# Reading a nanobody interface on YgiN

The target was the quinol monooxygenase YgiN: MTIIVAGKLLLKAGMREEFIEKSIPAILLARQNKACVDFSVSPDSVDANRVNIFEQWTTEEALTKFRDSGPESDTLSMVEVVDIKEFTL

The starting nanobody was: DVQLQESGGGLVQAGGSLRLSCAASGSRILFLSLGWWRQAPGKEREFVARIDVNGEITLADSVKGRFTISIDSAENTLALQMNRLKPEDTAVYYCFASIIGTYWGQGTQVTVSS

The site combined a hydrophobic patch (target Leu9, Phe19, Phe39, Val41, Leu76 and Val79), a helix bearing Arg67 and Asp68, the Gly70–Thr75 loop, and a strand carrying Ile84 and Glu86. All structures and binding changes here are computed predictions, not experimental observations.

Each design made swaps in the best nanobody so far, called the parent, and was compared with it. Numbering runs sequentially along each chain, without an antibody scheme.

## CDR1 and the tip of CDR3

The first design paired Leu32Gln with Ile99Thr. Leu32 had rested against target Arg67 and Ile84, and Ile99 against Leu9, Leu76 and Val79. Predicted affinity decreased sharply, and no reliable pose emerged. Both swaps put polar groups into hydrophobic contacts, so either could have been responsible.

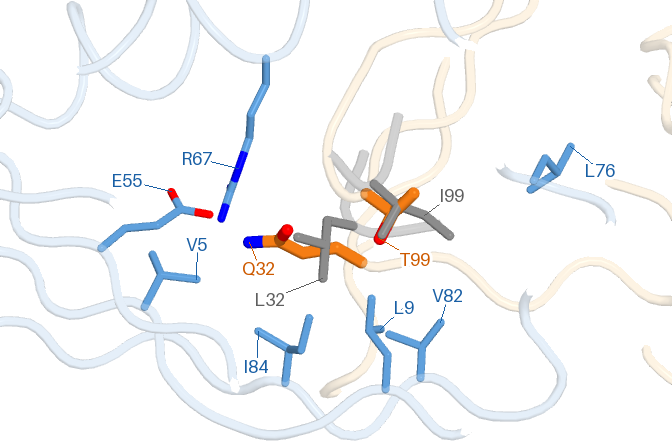
Leu32Gln and Ile99Thr near target Leu9, Arg67, Leu76 and Ile84, with old side chains gray, new ones orange and target residues blue. Dashes in these pictures mark polar contacts in a single prediction; the description keeps to bonds found in a majority of the models.

Next came Leu32Ile with Arg50Tyr, in CDR2. Arg50 had touched target Thr64 and formed a salt bridge with Asp68. This design scored below the parent. Ile32 kept only the Ile84 contact, while Tyr50 hydrogen-bonded to Thr64, perhaps a poor trade for the lost charge pair.

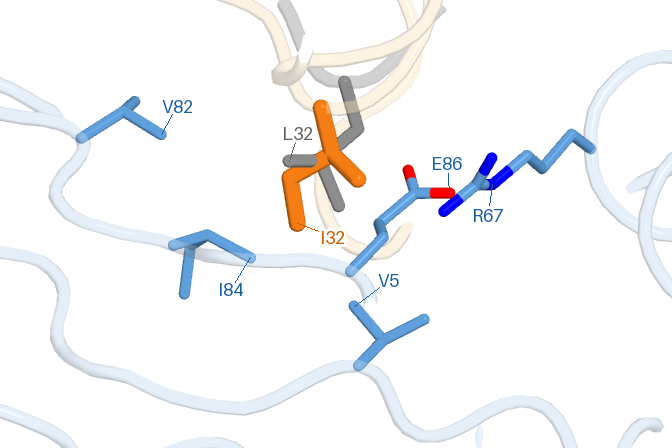
Leu32Ile beside target Arg67, Val82 and Ile84.

Leu32Ile was then combined with Ile100Leu. Ile100 had nestled among target Phe19, Ser23, Phe39 and Val41. Computed binding went up, and this became the parent. Ile32 leaned on Arg67, Leu100 kept the hydrophobic partners, and nanobody Val53 reached target Ile84. Different branching may have improved the fit, though neither swap was tested alone.

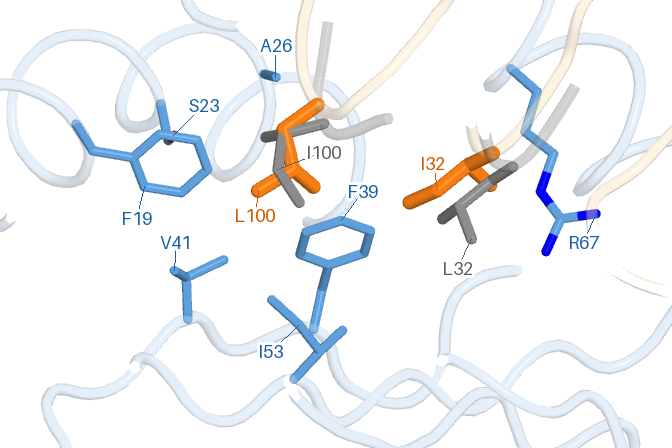
Ile100Leu and Leu32Ile with target Phe19, Phe39, Val41 and Arg67.

Leu30Ala and Ser33Thr changed residues that lay against target Val79, Glu80 and Val82, and against Arg67, respectively. Predicted binding was much weaker. Ala30 retained only Val79, and Thr33 hardly reached Arg67 or Asp68. This design could not separate the two effects.

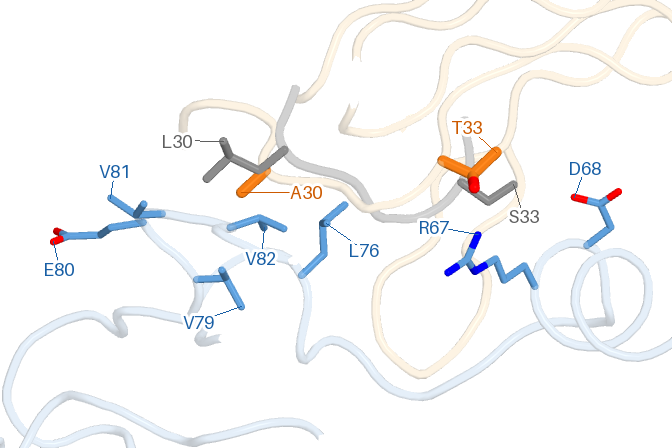
Leu30Ala and Ser33Thr near target Arg67, Asp68, Val79 and Glu80.

Ile29Phe enlarged a residue with no lasting target contact. Predicted affinity decreased. Phe29 found no steady partner either, and although nanobody Arg28 gained a hydrogen bond to the target's Glu80 backbone, the contacts did not explain the decline.

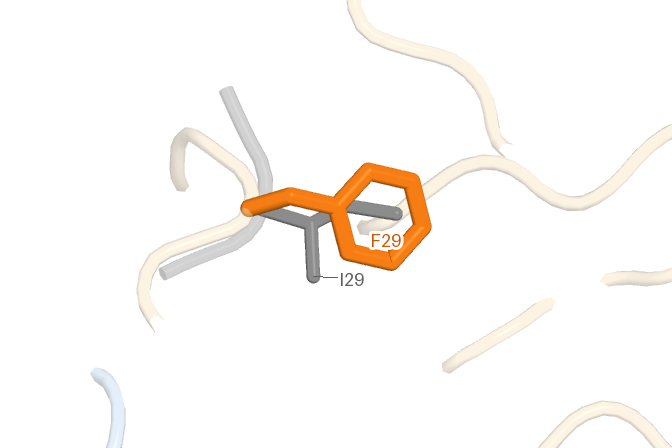
Ile29Phe, with no target residue close enough to draw.

Ile99Phe and Gly101Tyr brought aromatic rings into CDR3. Ile99 had sat on target Leu9 and Leu76, while Gly101 only grazed Pro71 and Ser73. The pair scored far below the parent, without a dependable pose. The rings may have been too bulky, or the loop may have needed glycine's flexibility.

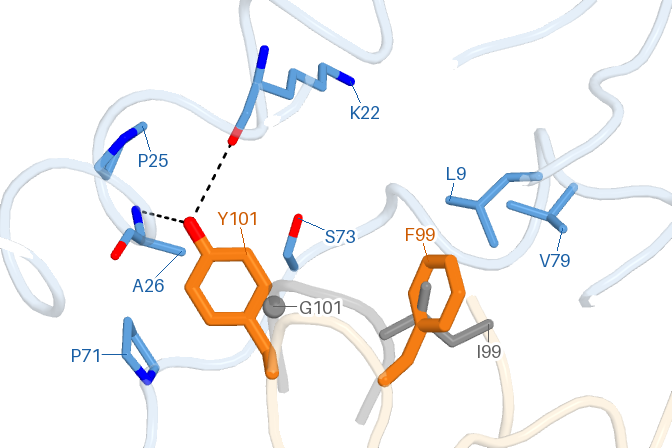
Ile99Phe and Gly101Tyr near target Leu9, Pro71, Ser73 and Val79.

## CDR2 and the acidic residues opposite

Asp52Leu was tried with Asn54Asp. Asp52 had been close to the like-charged target Glu86, and Asn54 had brushed Lys85 and Glu86. Computed binding fell steeply, leaving no trustworthy pose to inspect. Possibly the swaps just moved the negative charge to another spot near Glu86, or disturbed the loop's shape.

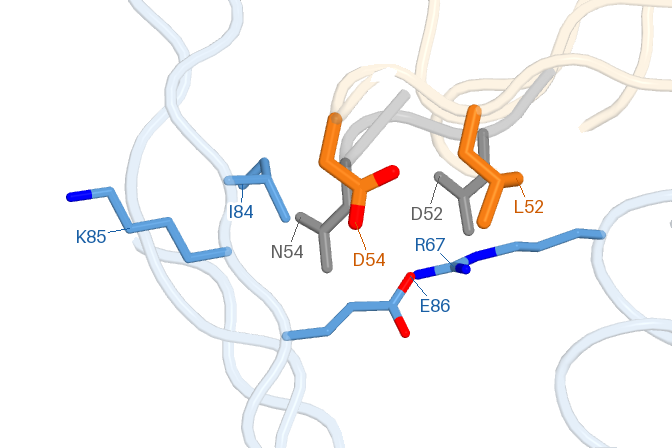
Asp52Leu and Asn54Asp near target Ile84, Lys85 and Glu86.

Asp52Thr removed that same charge on its own. It was predicted to destabilize the complex. Thr52 scarcely met target Glu86, nanobody Glu56 now lay near that acid instead, and Val53 lost target Ile84. Asp52 may have helped position the loop despite its apparent repulsion.

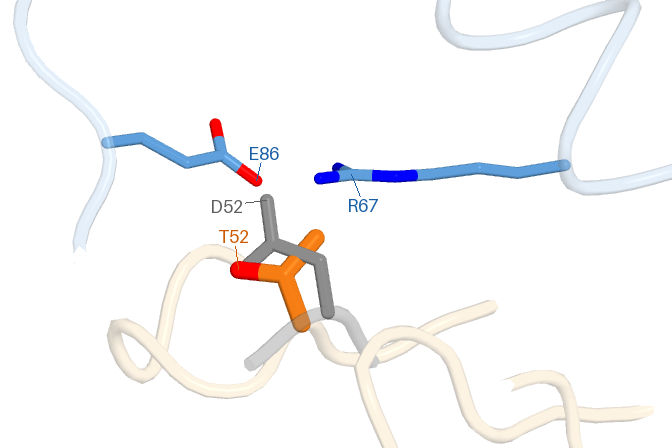
Asp52Thr with target Arg67 and Glu86.

Arg50Lys and Asn54Ala altered the salt bridge to target Asp68 and the faint contact with Lys85 and Glu86. Predicted affinity decreased greatly, and the model found no convincing pose. Lysine kept the charge but lacked arginine's reach and forked hydrogen bonding, a plausible cause, though Asn54Ala could also have contributed.

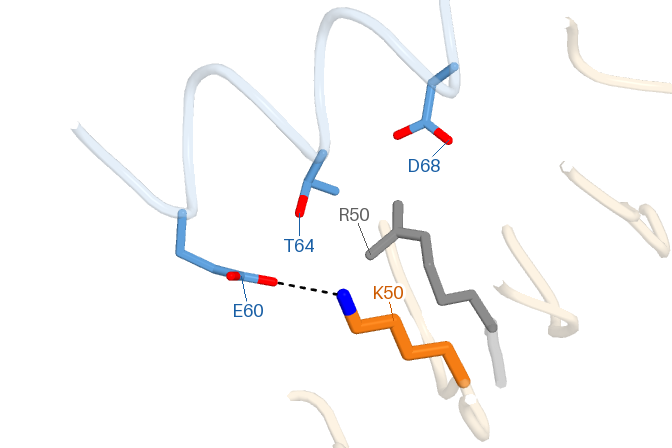
Arg50Lys with target Glu60, Thr64 and Asp68.

## The hydrophobic patch and Arg67

Ile99Leu reshaped the side chain lying on target Leu9 and Leu76. Predicted binding was stronger, and the swap was carried forward. Leu99 kept both partners and added Val79 and Val82. Branching farther from the backbone probably let it cover more of the patch without extra bulk.

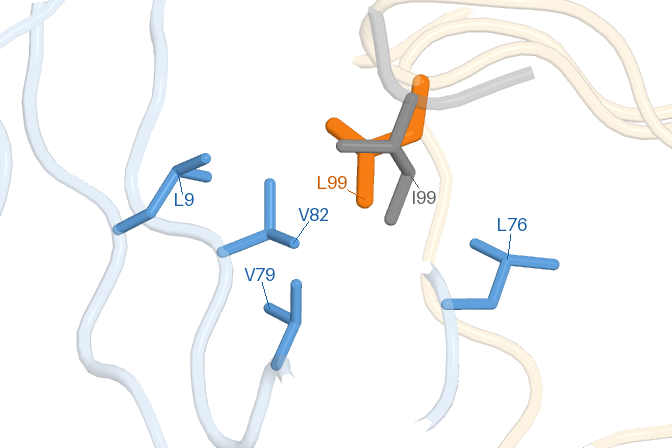
Ile99Leu among target Leu9, Leu76, Val79 and Val82.

Ser98Val replaced a residue that touched target Arg67 and hydrogen-bonded to its backbone. Computed binding went down a long way. Valine still touched Arg67 but had no hydroxyl for the bond, and nanobody Leu99 and Phe96 lost target Leu9 and Asp68, respectively. The serine had probably anchored CDR3.

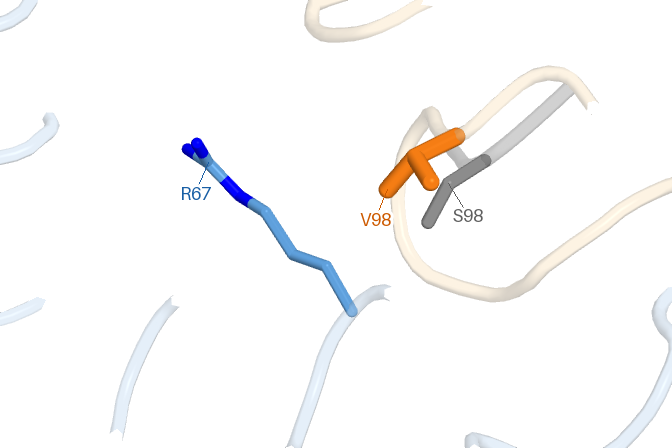
Ser98Val next to target Arg67.

Leu30Ala returned alone, trimming the side chain that met target Val79, Glu80 and Val82. It scored above the parent and took its place. Ala30 touched only Val79, but nanobody Leu100 regained target Ser23 and Tyr103 regained Asp74, so the smaller residue may have let CDR3 settle. This cast suspicion on Ser33Thr in the earlier pair, although that parent still had Ile99.

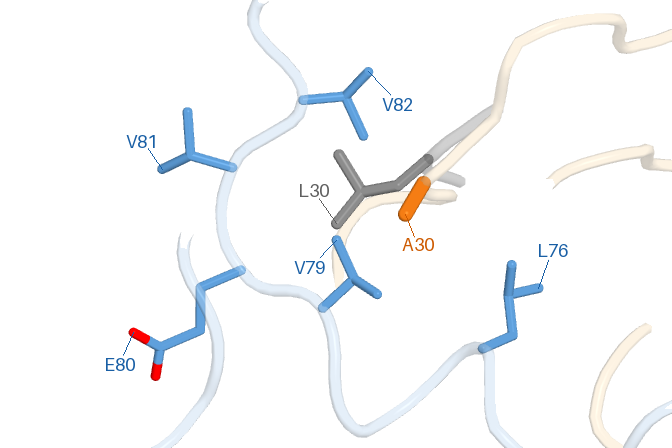
Leu30Ala near target Val79, Glu80 and Val82.

## The Gly70–Thr75 loop and Asp68

Tyr103Gln replaced a residue that stretched along target Ser73 through Leu76, hydrogen-bonding to Ser73 and Thr75. The swap was predicted to destabilize the complex severely. Gln103 held on to Leu76 alone, suggesting that polarity could not substitute for the broad ring.

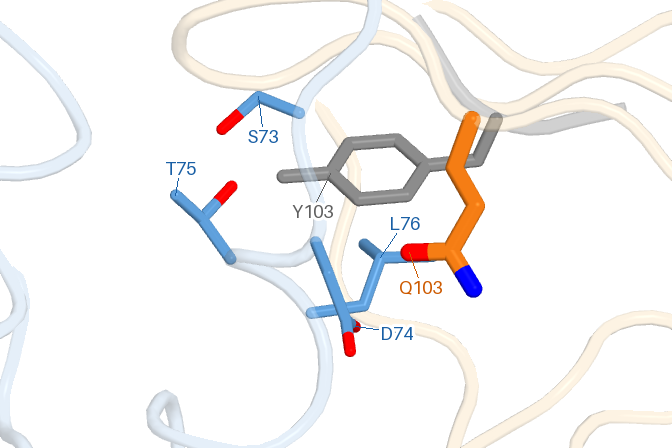
Tyr103Gln along target Ser73, Asp74, Thr75 and Leu76.

Tyr103Leu changed the same residue, together with Asn54His. Asn54 by now hydrogen-bonded to the backbone of target Glu86. Predicted binding was far weaker. Leu103 only skimmed Ser73 and Leu76, and His54 lost the bond and barely reached Ile84. Either loss could have mattered, but the result fit a need for tyrosine's combined packing and hydrogen bonding.

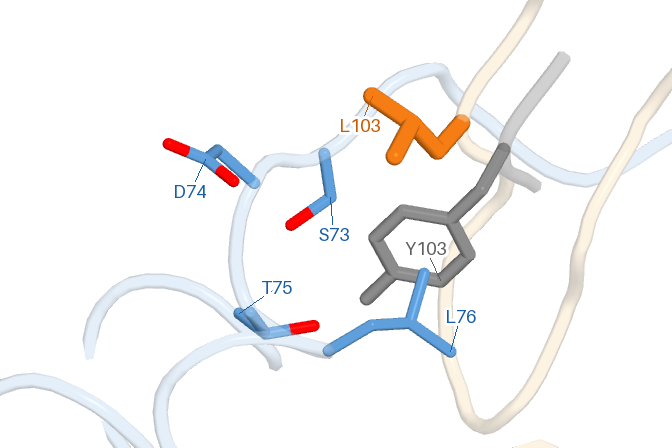
Tyr103Leu along target Ser73, Asp74, Thr75 and Leu76.

Phe96Tyr came with Thr102Ile. Phe96 had pressed on target Asp68, while Thr102 touched Ser69 and Gly70, hydrogen-bonded to the Gly70 backbone, and paired its own backbone with Pro71 and Ser73. Predicted affinity dropped substantially. Tyr96 added a hydrogen bond to Asp68, but Ile102 shifted onto that residue and kept only its bond to Pro71. A loosened grip on the loop was a likely cause, though the swaps were not separated.

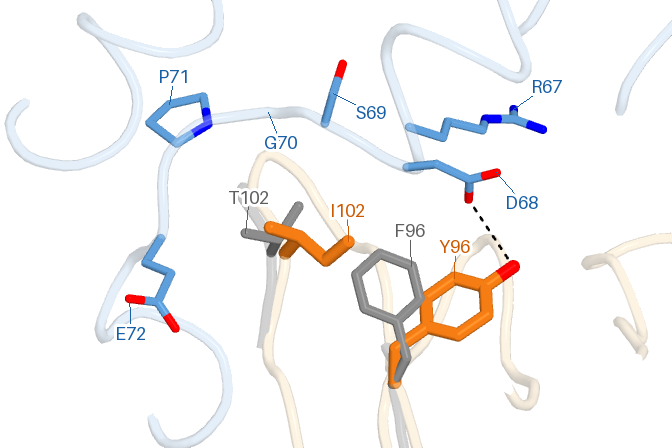
Thr102Ile and Phe96Tyr along target Arg67 through Glu72.

Phe96Gln exchanged the ring on target Asp68 for an amide. The design scored far below the parent. Gln96 hydrogen-bonded to the Arg67 backbone but gave up the Asp68 contact, and nanobody Leu100 lost target Ser23. The ring's packing was apparently worth more than the new bond.

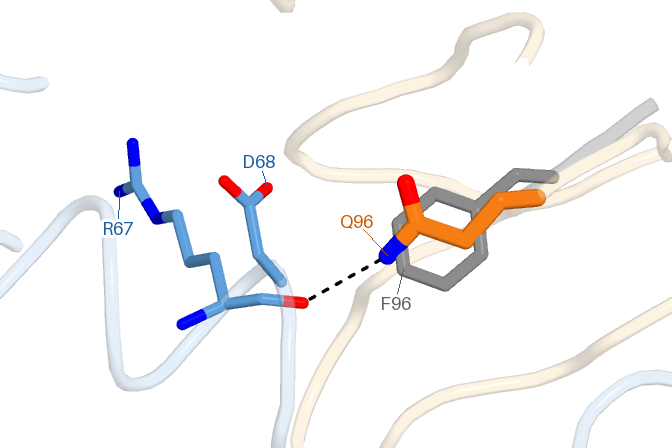
Phe96Gln beside target Arg67 and Asp68.

## What YgiN wants from a binder

The best design carried Leu30Ala, Leu32Ile, Ile99Leu and Ile100Leu. It scored far above the starting nanobody and had a confidently predicted interface.

Its sequence was: DVQLQESGGGLVQAGGSLRLSCAASGSRIAFISLGWWRQAPGKEREFVARIDVNGEITLADSVKGRFTISIDSAENTLALQMNRLKPEDTAVYYCFASLLGTYWGQGTQVTVSS

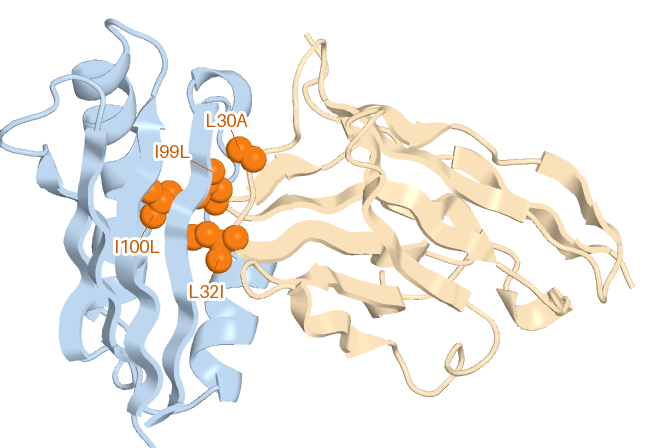
The final complex, with the target pale blue, the nanobody pale orange and side chains differing from the start as orange spheres.

The predictions favored medium-sized aliphatic side chains on the hydrophobic patch: nanobody Leu99 on target Leu9, Leu76 and Val79, and Leu100 on Phe19, Phe39 and Val41. In CDR1 they favored a small Ala30 by target Val79, with Ile32 against Arg67 and Ile84. Ile32 and Leu100 were supported only as a pair.

Along the helix and loop, they favored keeping nanobody Phe96 on target Asp68, Ser98 bonded to the Arg67 backbone, and Tyr103 across Ser73 through Leu76. Arg50's salt bridge to target Asp68 and Thr102's hydrogen bonds to the loop also looked worth preserving, on evidence from paired swaps.

The changes to avoid, by these predictions, were removing the hydroxyl at position 98 or the rings at 96 and 103 and, less certainly, placing polar or aromatic residues at 99. Neither removing Asp52's apparent charge clash nor adding a hydrogen bond was enough to raise predicted affinity.